# An antibody Fv against a SiaC family domain

The surface covered by this antibody Fv lay across the strands and loops of a bacterial SiaC family regulatory phosphoprotein domain-containing protein. It included exposed aromatic rings, a short loop with a histidine among glycines, and an acidic stretch running into a helix.

Target sequence: MESLKIEGSHGAFFVPFVDFNANSGRCELSGESYLENTSEFYDKLLEWLETYMENIKKPIYFNIKLTYFNTSSSRAILDILNLLKSYEDDGGQIRVNWYYEEDDLDMEEEIEDYIFDTDLDINKKAF

Starting Fv: VH: QVQLQESGPGLVKPSETLSLTCTVSGFPISFFPLHWVRQAPGKGLEWLGVILYDGTTYYNTPFTSRLTISVDTSKNQFSLKLSSVTAADTAVYYCARGKGLALDHWGQGTLVTVSS VL: EIVLTQSPDFQSVTPKEKVTITCRASQSVGDLLHWYQQKPDQSPKLLIKHISKLESGIPSRFSGSGSGTDFTLTINSLEAEDAATYYCQQLSNYPLTFGQGTKLEIK

Predicted starting complex, target first:
């Protein structure tokens, strides 16, 4: 399978940067997420991950460097995290790092809510 | 502890290139959009452009042919170059950090005068 | 390009008064409308983001409201240190634009 790379796009909306590497299992999602069609964008990410989990079955090193995301993006991110948790439950190996600004209390609370909702061991990386 | 600081020459001759550097601290420079904004004396704020975390740039329409924004992550710096300056480019120049599609931290500003 | 038009351009105000500044967008900006304060000889400071969310450290006398194209910054009980120029800003679409500014002076 091929790696997935999406360059950030900045017309009327903010599209996050995506770099999912099929050879290493290193996955990056970074920037700001404010999309006109959120499902269209995030379904590509979910499909890529599902294909990797089905066919490659190697570890996934998922790094989240989102500094802002709107409500529709929040739901799509939950879907990604639930998918990663299901892979772990099936015996896959994952490592999830979420980078956030130390004094961004809203983001820290969001991450804690995700940990609670998914039961996923997210490593919070304050900067 | 988030800080941005502009530096560069305060006087630039007409037709030359205005070159400024913004040094940042307290955050990884590659995680946030980085903006340049200017303010002519006694006037309002004018957005110049942005460089994004992946190196993509967007420039305000009047500046697309003259403006270059670049980043040096190893130095925690990003730069502005504005070519072919005139007296109309005399302004205080600010660097600012983007977050949530707002500008949440600003440098102190540096006055650049375009004069012979 | 999205034009932001503020009203008034200038207002002379008395301490403890309620002050209202408006910002009208030439097209809908969703919730991507923000307010800045710039005191004389200082850089701008983010006051309110996403219409109504106060930035950390901003006094509760400041509030924001509105939707779509019509937005309002309110100072409920003006303090002398609130004498400044106020700008609205959008980034629902590039280019990023500011309003022309509203200058508040103490009477």
């Amino acid at each position: 399978m091929e790696s997935l790379k999406i360059e950030g796009s900045h017309g009327a909306f903010f599209v996050p940067f995506v770099d999912f590497n099929a050879n290493s299992g290193r996955c990056e999602l970074s920037g700001e997420s404010y999309l006109e069609n959120t499902s269209e964008f995030y379904d590509k990410l979910l499909e890529w991950l599902e294909t990797y989990m089905e066919n490659i079955k190697k570890p996934i090193y998922f790094n989240i460097k989102l500094t802002y995301f709107n409500t529709s993006s929040s739901r799509a991110i939950l879907d990604i995290l639930n998918l990663l948790k299901s892979y772990e439950d099936d015996g896959g190996q994952i490592r999830v790092n979420w980078y956030y600004e130390e004094d961004d209390l809203d983001m820290e609370e969001e991450i804690e809510d995700y940990i609670f909702d998914t039961d996923l061991d997210i490593n919070k990386k304050a900067f | 502890q988030v800080q941005l600081q502009e530096s560069g020459p305060g006087l630039v001759k007409p037709s030359e290139t205005l070159s400024l550097t913004c040094t940042v601290s307290g955050f990884p420079i590659s995680f946030f959009p980085l903006h340049w904004v200017r303010q002519a004396p006694g006037k309002g704020l004018e957005w110049l452009g942005v460089i994004l975390y992946d190196g993509t740039t967007y420039y305000n329409t009047p500046f697309t042919s003259r403006l270059t924004i670049s980043v040096d992550t190893s130095k925690n710096q990003f730069s502005l170059k504005l070519s072919s300056v005139t007296a109309a480019d005399t302004a205080v120049y600010y660097c600012a950090r983007g977050k949530g599609l707002a500008l949440d931290h600003w440098g102190q500003g540096t006055l650049v005068t375009v004069s012979s | 390009e999205i034009v932001l038009t503020q009203s008034p351009d200038f207002q002379s105000v008395t301490p403890k008064e309620k002050v209202t500044i408006t910002c009208r967008a030439s097209q809908s900006v969703g919730d991507l409308l923000h307010w800045y304060q710039q005191k004389p000889d200082q850089s701008p400071k983010l006051l309110i983001k996403h219409i109504s969310k106060l930035e950390s450290g901003i006094p509760s006398r400041f509030s924001g409201s509105g939707s779509g194209t019509d937005f309002t910054l309110t100072i409920n009980s003006l303090e002398a240190e609130d004498a400044a120029t106020y700008y609205c800003q959008q980034l629902s679409n590039y280019p990023l634009t500011f309003g022309q500014g509203t200058k508040l002076e103490i009477k």

All structures and outcomes here came from a structural model, so they are plausible predictions that no experiment has checked. Residues are numbered sequentially along each chain, and those of the antibody are marked VH or VL. Each variant was compared with its parent, the best design up to that point.

## The strands and their aromatic rings

The opening variant put leucine in place of VH Phe31, a CDR-H1 residue that rested against target Lys65, Tyr99 and Phe127. It ranked lower than the parent and was dropped. The model could not place this variant reliably, but a smaller, nonaromatic side chain may have covered that patch less well.

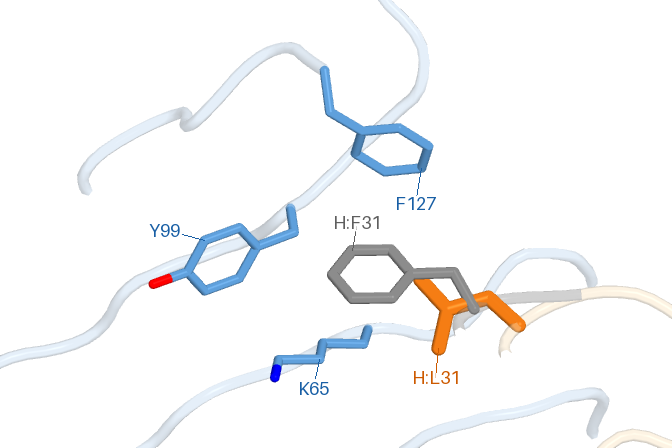
Leucine in place of VH Phe31 near target Lys65, Tyr99 and Phe127, with the old side chain gray, the new one orange and target residues blue. Only one of the repeated predictions is pictured each time, with dashes for its possible hydrogen bonds; the text goes by what most predictions agree on, which may be fewer bonds.

In CDR-L2, tyrosine went in place of VL His50, which lay against target Tyr68. The calculation disfavored the mutation, and histidine stayed. With no dependable binding geometry to inspect, crowding by the larger ring was only a possible explanation.

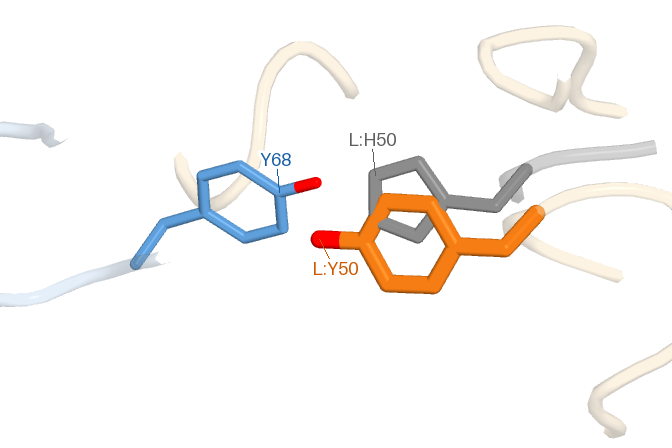
Tyrosine in place of VL His50, beside target Tyr68.

Histidine was then tried in place of VH Phe32, whose ring touched target Thr67 and Phe127. This variant ranked far lower and was discarded. Its position on the target was uncertain, though a smaller, more polar ring could well have been a poor substitute in a hydrophobic contact.

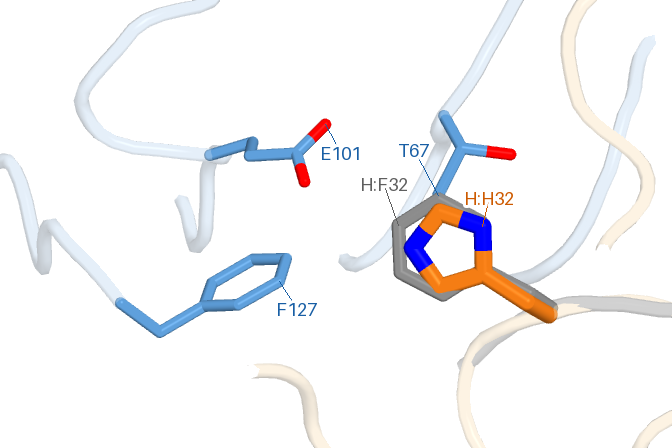
Histidine in place of VH Phe32, overlaid on the parent's pose, with target Thr67, Glu101 and Phe127.

Target Phe127 also touched VH Pro28. With phenylalanine in place of that proline, the design ranked about level with the parent, which was retained. The new ring met the same target residue and found no other partner, so its extra surface apparently added little.

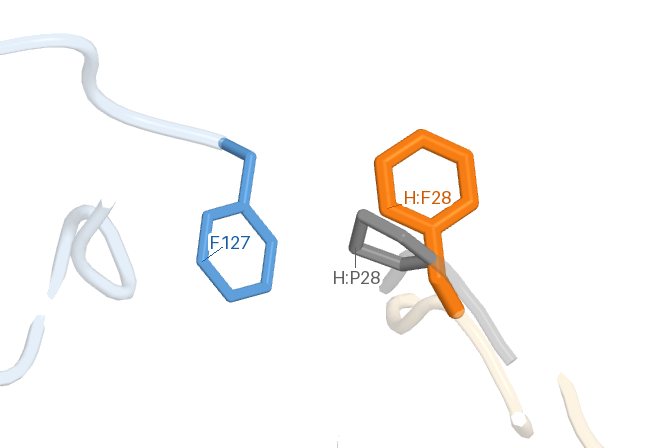
Phenylalanine in place of VH Pro28, next to target Phe127.

In CDR-H3, serine went in place of VH Gly100, whose backbone formed a hydrogen bond to target Glu32. The mutation was expected to hurt greatly and was not kept. No trustworthy complex emerged. Glycine fits tight spaces and adopts backbone angles that other residues resist, and either property may have mattered here.

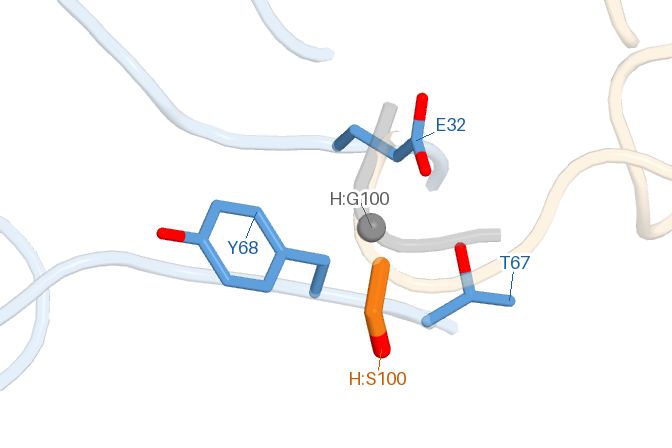
Serine in place of VH Gly100, with target Glu32, Thr67 and Tyr68.

Another variant had tryptophan in place of VH Phe31, the ring lying on target Lys65, Tyr99 and Phe127. It ranked higher and became the parent. Tryptophan kept the same partners, and its broader ring probably covered them more fully, a reading consistent with the leucine result.

Contacts also shifted elsewhere. Target Tyr68 gained a hydrogen bond from VL Asp31 and a contact with VL Leu32. Meanwhile, VH Gly100 lost its bond to target Glu32, VH Leu101 left target Tyr34, and the salt bridge between VL Lys53 and target Asp106 opened. The benefit therefore may not have been purely local.

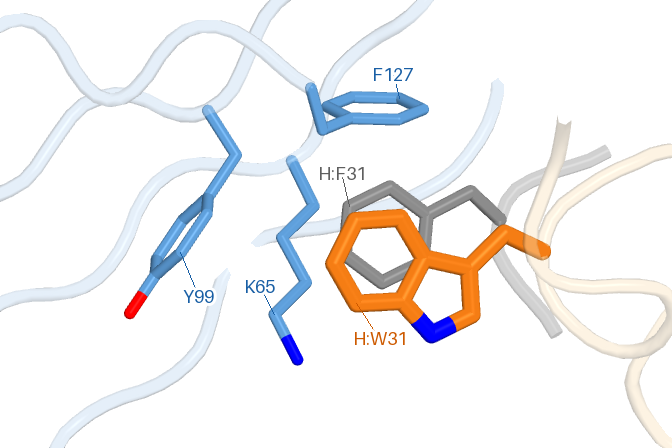
Tryptophan in place of VH Phe31, with target Lys65, Tyr99 and Phe127.

## Around target His10, Phe14 and Tyr34

In CDR-L1, glutamine was put in place of VL Gly30, which only grazed target Tyr34. The calculation strongly disfavored this variant, and the parent stood. The model did not settle on a binding arrangement, leaving no contacts to explain the drop.

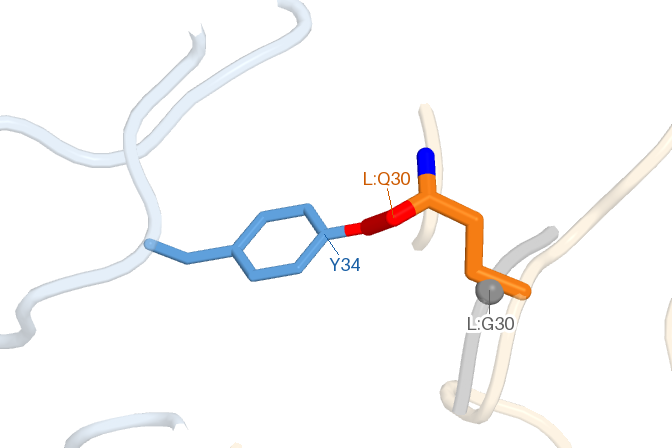
Glutamine in place of VL Gly30, near target Tyr34.

Next came glycine in place of VH Leu101, a CDR-H3 side chain then touching target Phe14, Glu32 and Tyr68. The variant ranked far higher and was carried forward. Glycine itself hardly reached target Phe14, but VH Gly100 regained its backbone hydrogen bond to target Glu32. VL Asp31 and VL Leu32 both left target Tyr68, the former to form a hydrogen bond with target Tyr34 and the latter to lie against target Phe14. Removing the leucine probably let the surrounding loops settle better: a side chain can make contacts and still obstruct its neighbors.

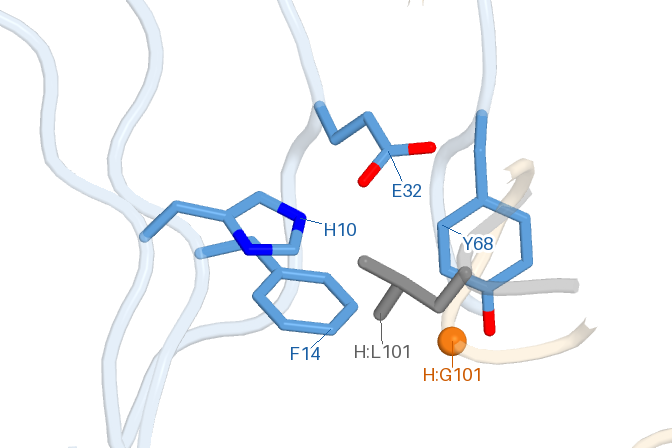
Glycine in place of VH Leu101, with target His10, Phe14, Glu32 and Tyr68.

Phenylalanine in place of VL Tyr94 removed the hydroxyl from a CDR-L3 residue that hydrogen-bonded to target His10 and pressed against both it and target Gly11. This was expected to hurt badly, so tyrosine remained. The new ring kept only the contact with target Gly11, suggesting that the hydroxyl both supplied a bond and held the ring against the histidine.

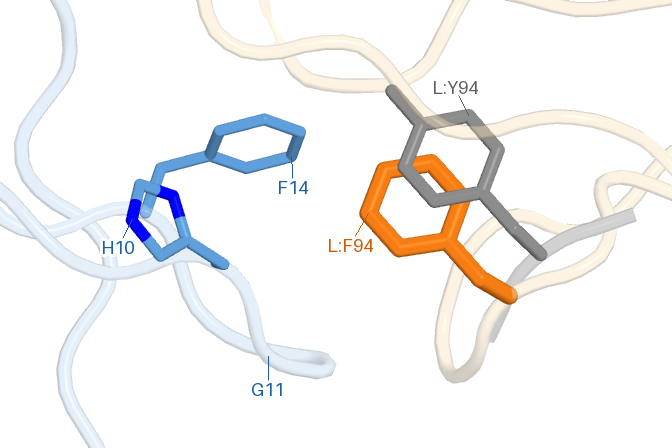
Phenylalanine in place of VL Tyr94, with target His10, Gly11 and Phe14.

Arginine was tried in place of VL Gly30, still in only marginal contact with target Tyr34. Favored by the calculation, this variant became the parent. The arginine formed a hydrogen bond to the backbone of target Ala12 and lay along target Phe13, while VL Asp31 added packing against target Tyr34. Since glutamine had fared so poorly here, the gain probably depended on arginine's particular reach and its flat, hydrogen-donating guanidinium group.

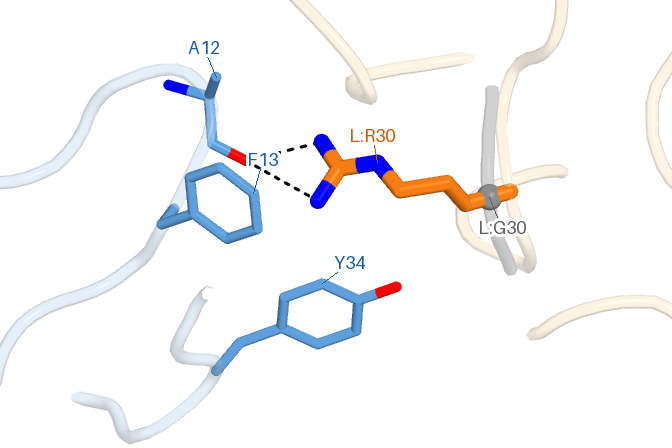
Arginine in place of VL Gly30, with target Ala12, Phe13 and Tyr34.

In CDR-H2, glutamate went in place of VH Tyr58, which was hydrogen-bonded to the backbone of target His10. The ranking hardly moved, and the parent was kept. Glutamate made no lasting contact with the target, so the lost bond seemed to have contributed little.

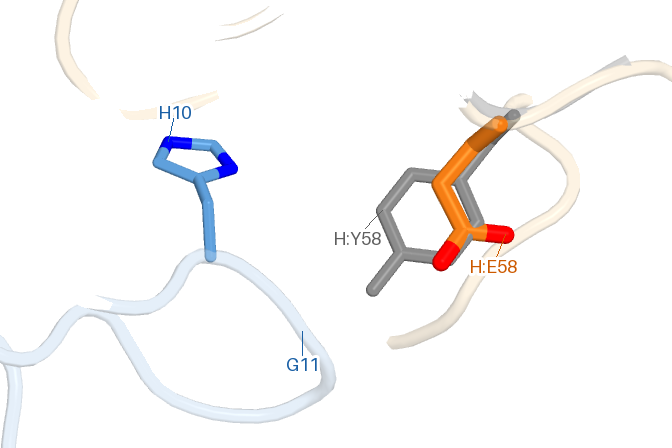
Glutamate in place of VH Tyr58, near target His10 and Gly11.

## The acidic stretch and the histidine loop

At the base of CDR-H3, histidine was put in place of VH Arg97, a salt-bridge partner of target Glu101. The variant ranked lower and was set aside. Histidine, shorter and mostly uncharged, scarcely reached the glutamate. New contacts appeared between VH Val2 and target Glu101 and between VH Phe27 and target Phe127, along with a salt bridge from VL Lys49 to target Asp106, but they apparently did not make up for the lost charge pair.

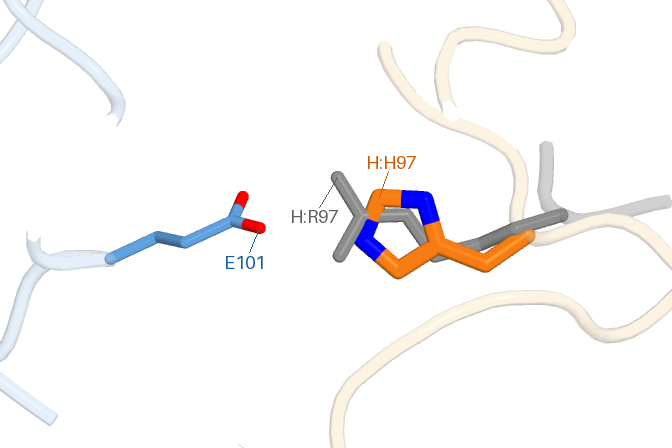
Histidine in place of VH Arg97, beside target Glu101.

Leucine in place of VH Gly101 restored the starting residue where glycine only brushed target Phe14 and Glu32. The calculation heavily disfavored it, and glycine stayed. Leucine touched target His10 and Phe14, while VL Leu32 lost its own contact with that phenylalanine. This again suggested that bulk here competed with light-chain packing.

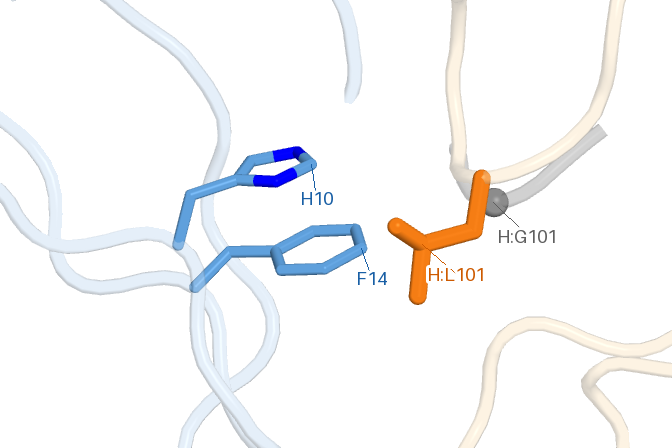
Leucine in place of VH Gly101, with target His10 and Phe14.

Leucine was also tried in place of VH Tyr58, the hydrogen-bond partner of the target His10 backbone. It was expected neither to help nor to hurt, and was not adopted. Leucine made only glancing contact with the histidine. As with glutamate, the bond appeared dispensable.

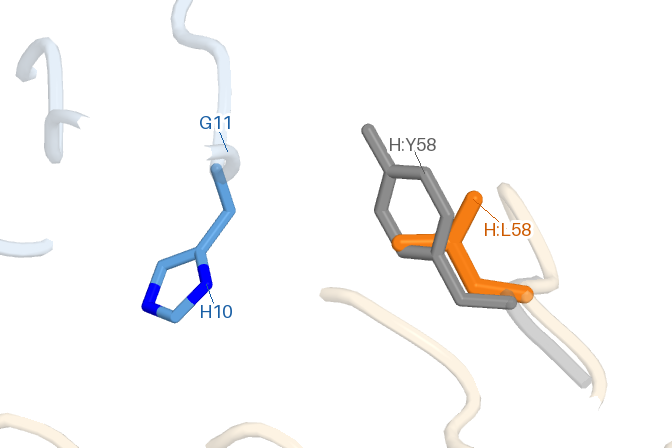
Leucine in place of VH Tyr58, near target His10 and Gly11.

In the same loop, asparagine went in place of VH Tyr53, which by then leaned on target His10. This variant ranked about the same, leaving the parent unchanged. Asparagine only skimmed target Gly31, implying that the ring had carried little of the interface.

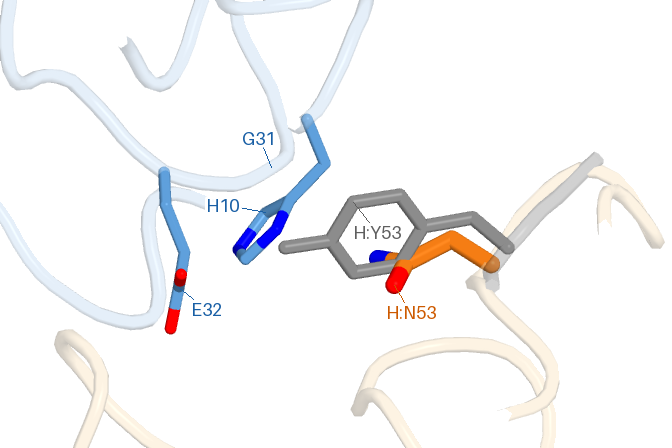
Asparagine in place of VH Tyr53, with target His10, Gly31 and Glu32.

Tryptophan in place of VH Lys99 replaced a residue that formed salt bridges with target Glu101 and Asp104. The calculation showed no clear preference, so lysine stayed. Tryptophan hydrogen-bonded to the backbone of target Thr67 and rested on that residue and target Tyr68, while VH Phe32 lost a contact with target Glu101. The new interactions may have roughly repaid the lost ones.

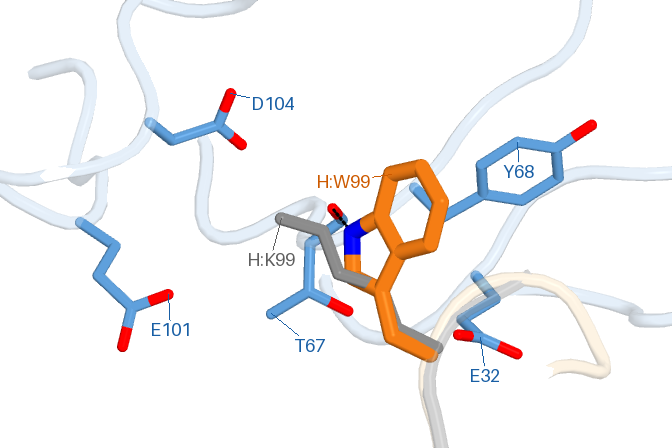
Tryptophan in place of VH Lys99, with target Glu32, Thr67, Tyr68, Glu101 and Asp104.

## The interface as a whole

The best design combined tryptophan in place of VH Phe31, glycine in place of VH Leu101 and arginine in place of VL Gly30. It ranked far higher than the start, and its interface was predicted with confidence.

Final Fv: VH: QVQLQESGPGLVKPSETLSLTCTVSGFPISWFPLHWVRQAPGKGLEWLGVILYDGTTYYNTPFTSRLTISVDTSKNQFSLKLSSVTAADTAVYYCARGKGGALDHWGQGTLVTVSS VL: EIVLTQSPDFQSVTPKEKVTITCRASQSVRDLLHWYQQKPDQSPKLLIKHISKLESGIPSRFSGSGSGTDFTLTINSLEAEDAATYYCQQLSNYPLTFGQGTKLEIK

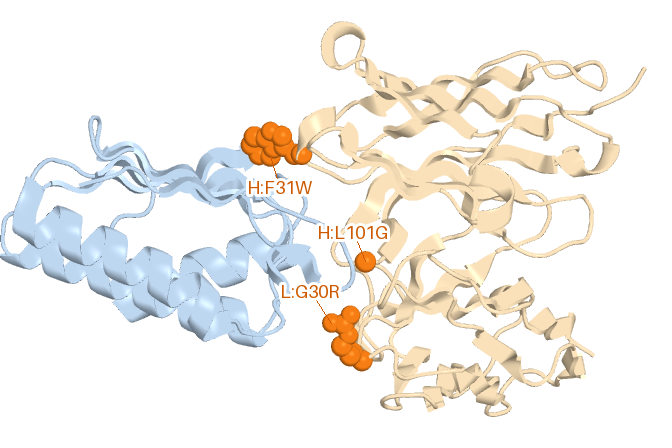
The final complex, with the target pale blue, the binder pale orange and side chains that differ from the start as orange spheres.

Against this target, the predictions favored aromatic rings over the strands around target Phe127, namely VH Trp31 and VH Phe32. They favored glycine at VH positions 100 and 101, probably to let the backbone reach target Glu32 and to leave target Phe14 open to VL Leu32. The preferred polar partners were VH Arg97 for target Glu101, VL Tyr94 for target His10, and VL Arg30 for the backbone of target Ala12. VH positions 28, 53, 58 and 99 tolerated the replacements tried.

The predictions argued against smaller or more polar residues at VH 31 and 32, added bulk at VH 100 and 101, tyrosine at VL 50, glutamine at VL 30, and giving up either the charge of VH Arg97 or the hydroxyl of VL Tyr94.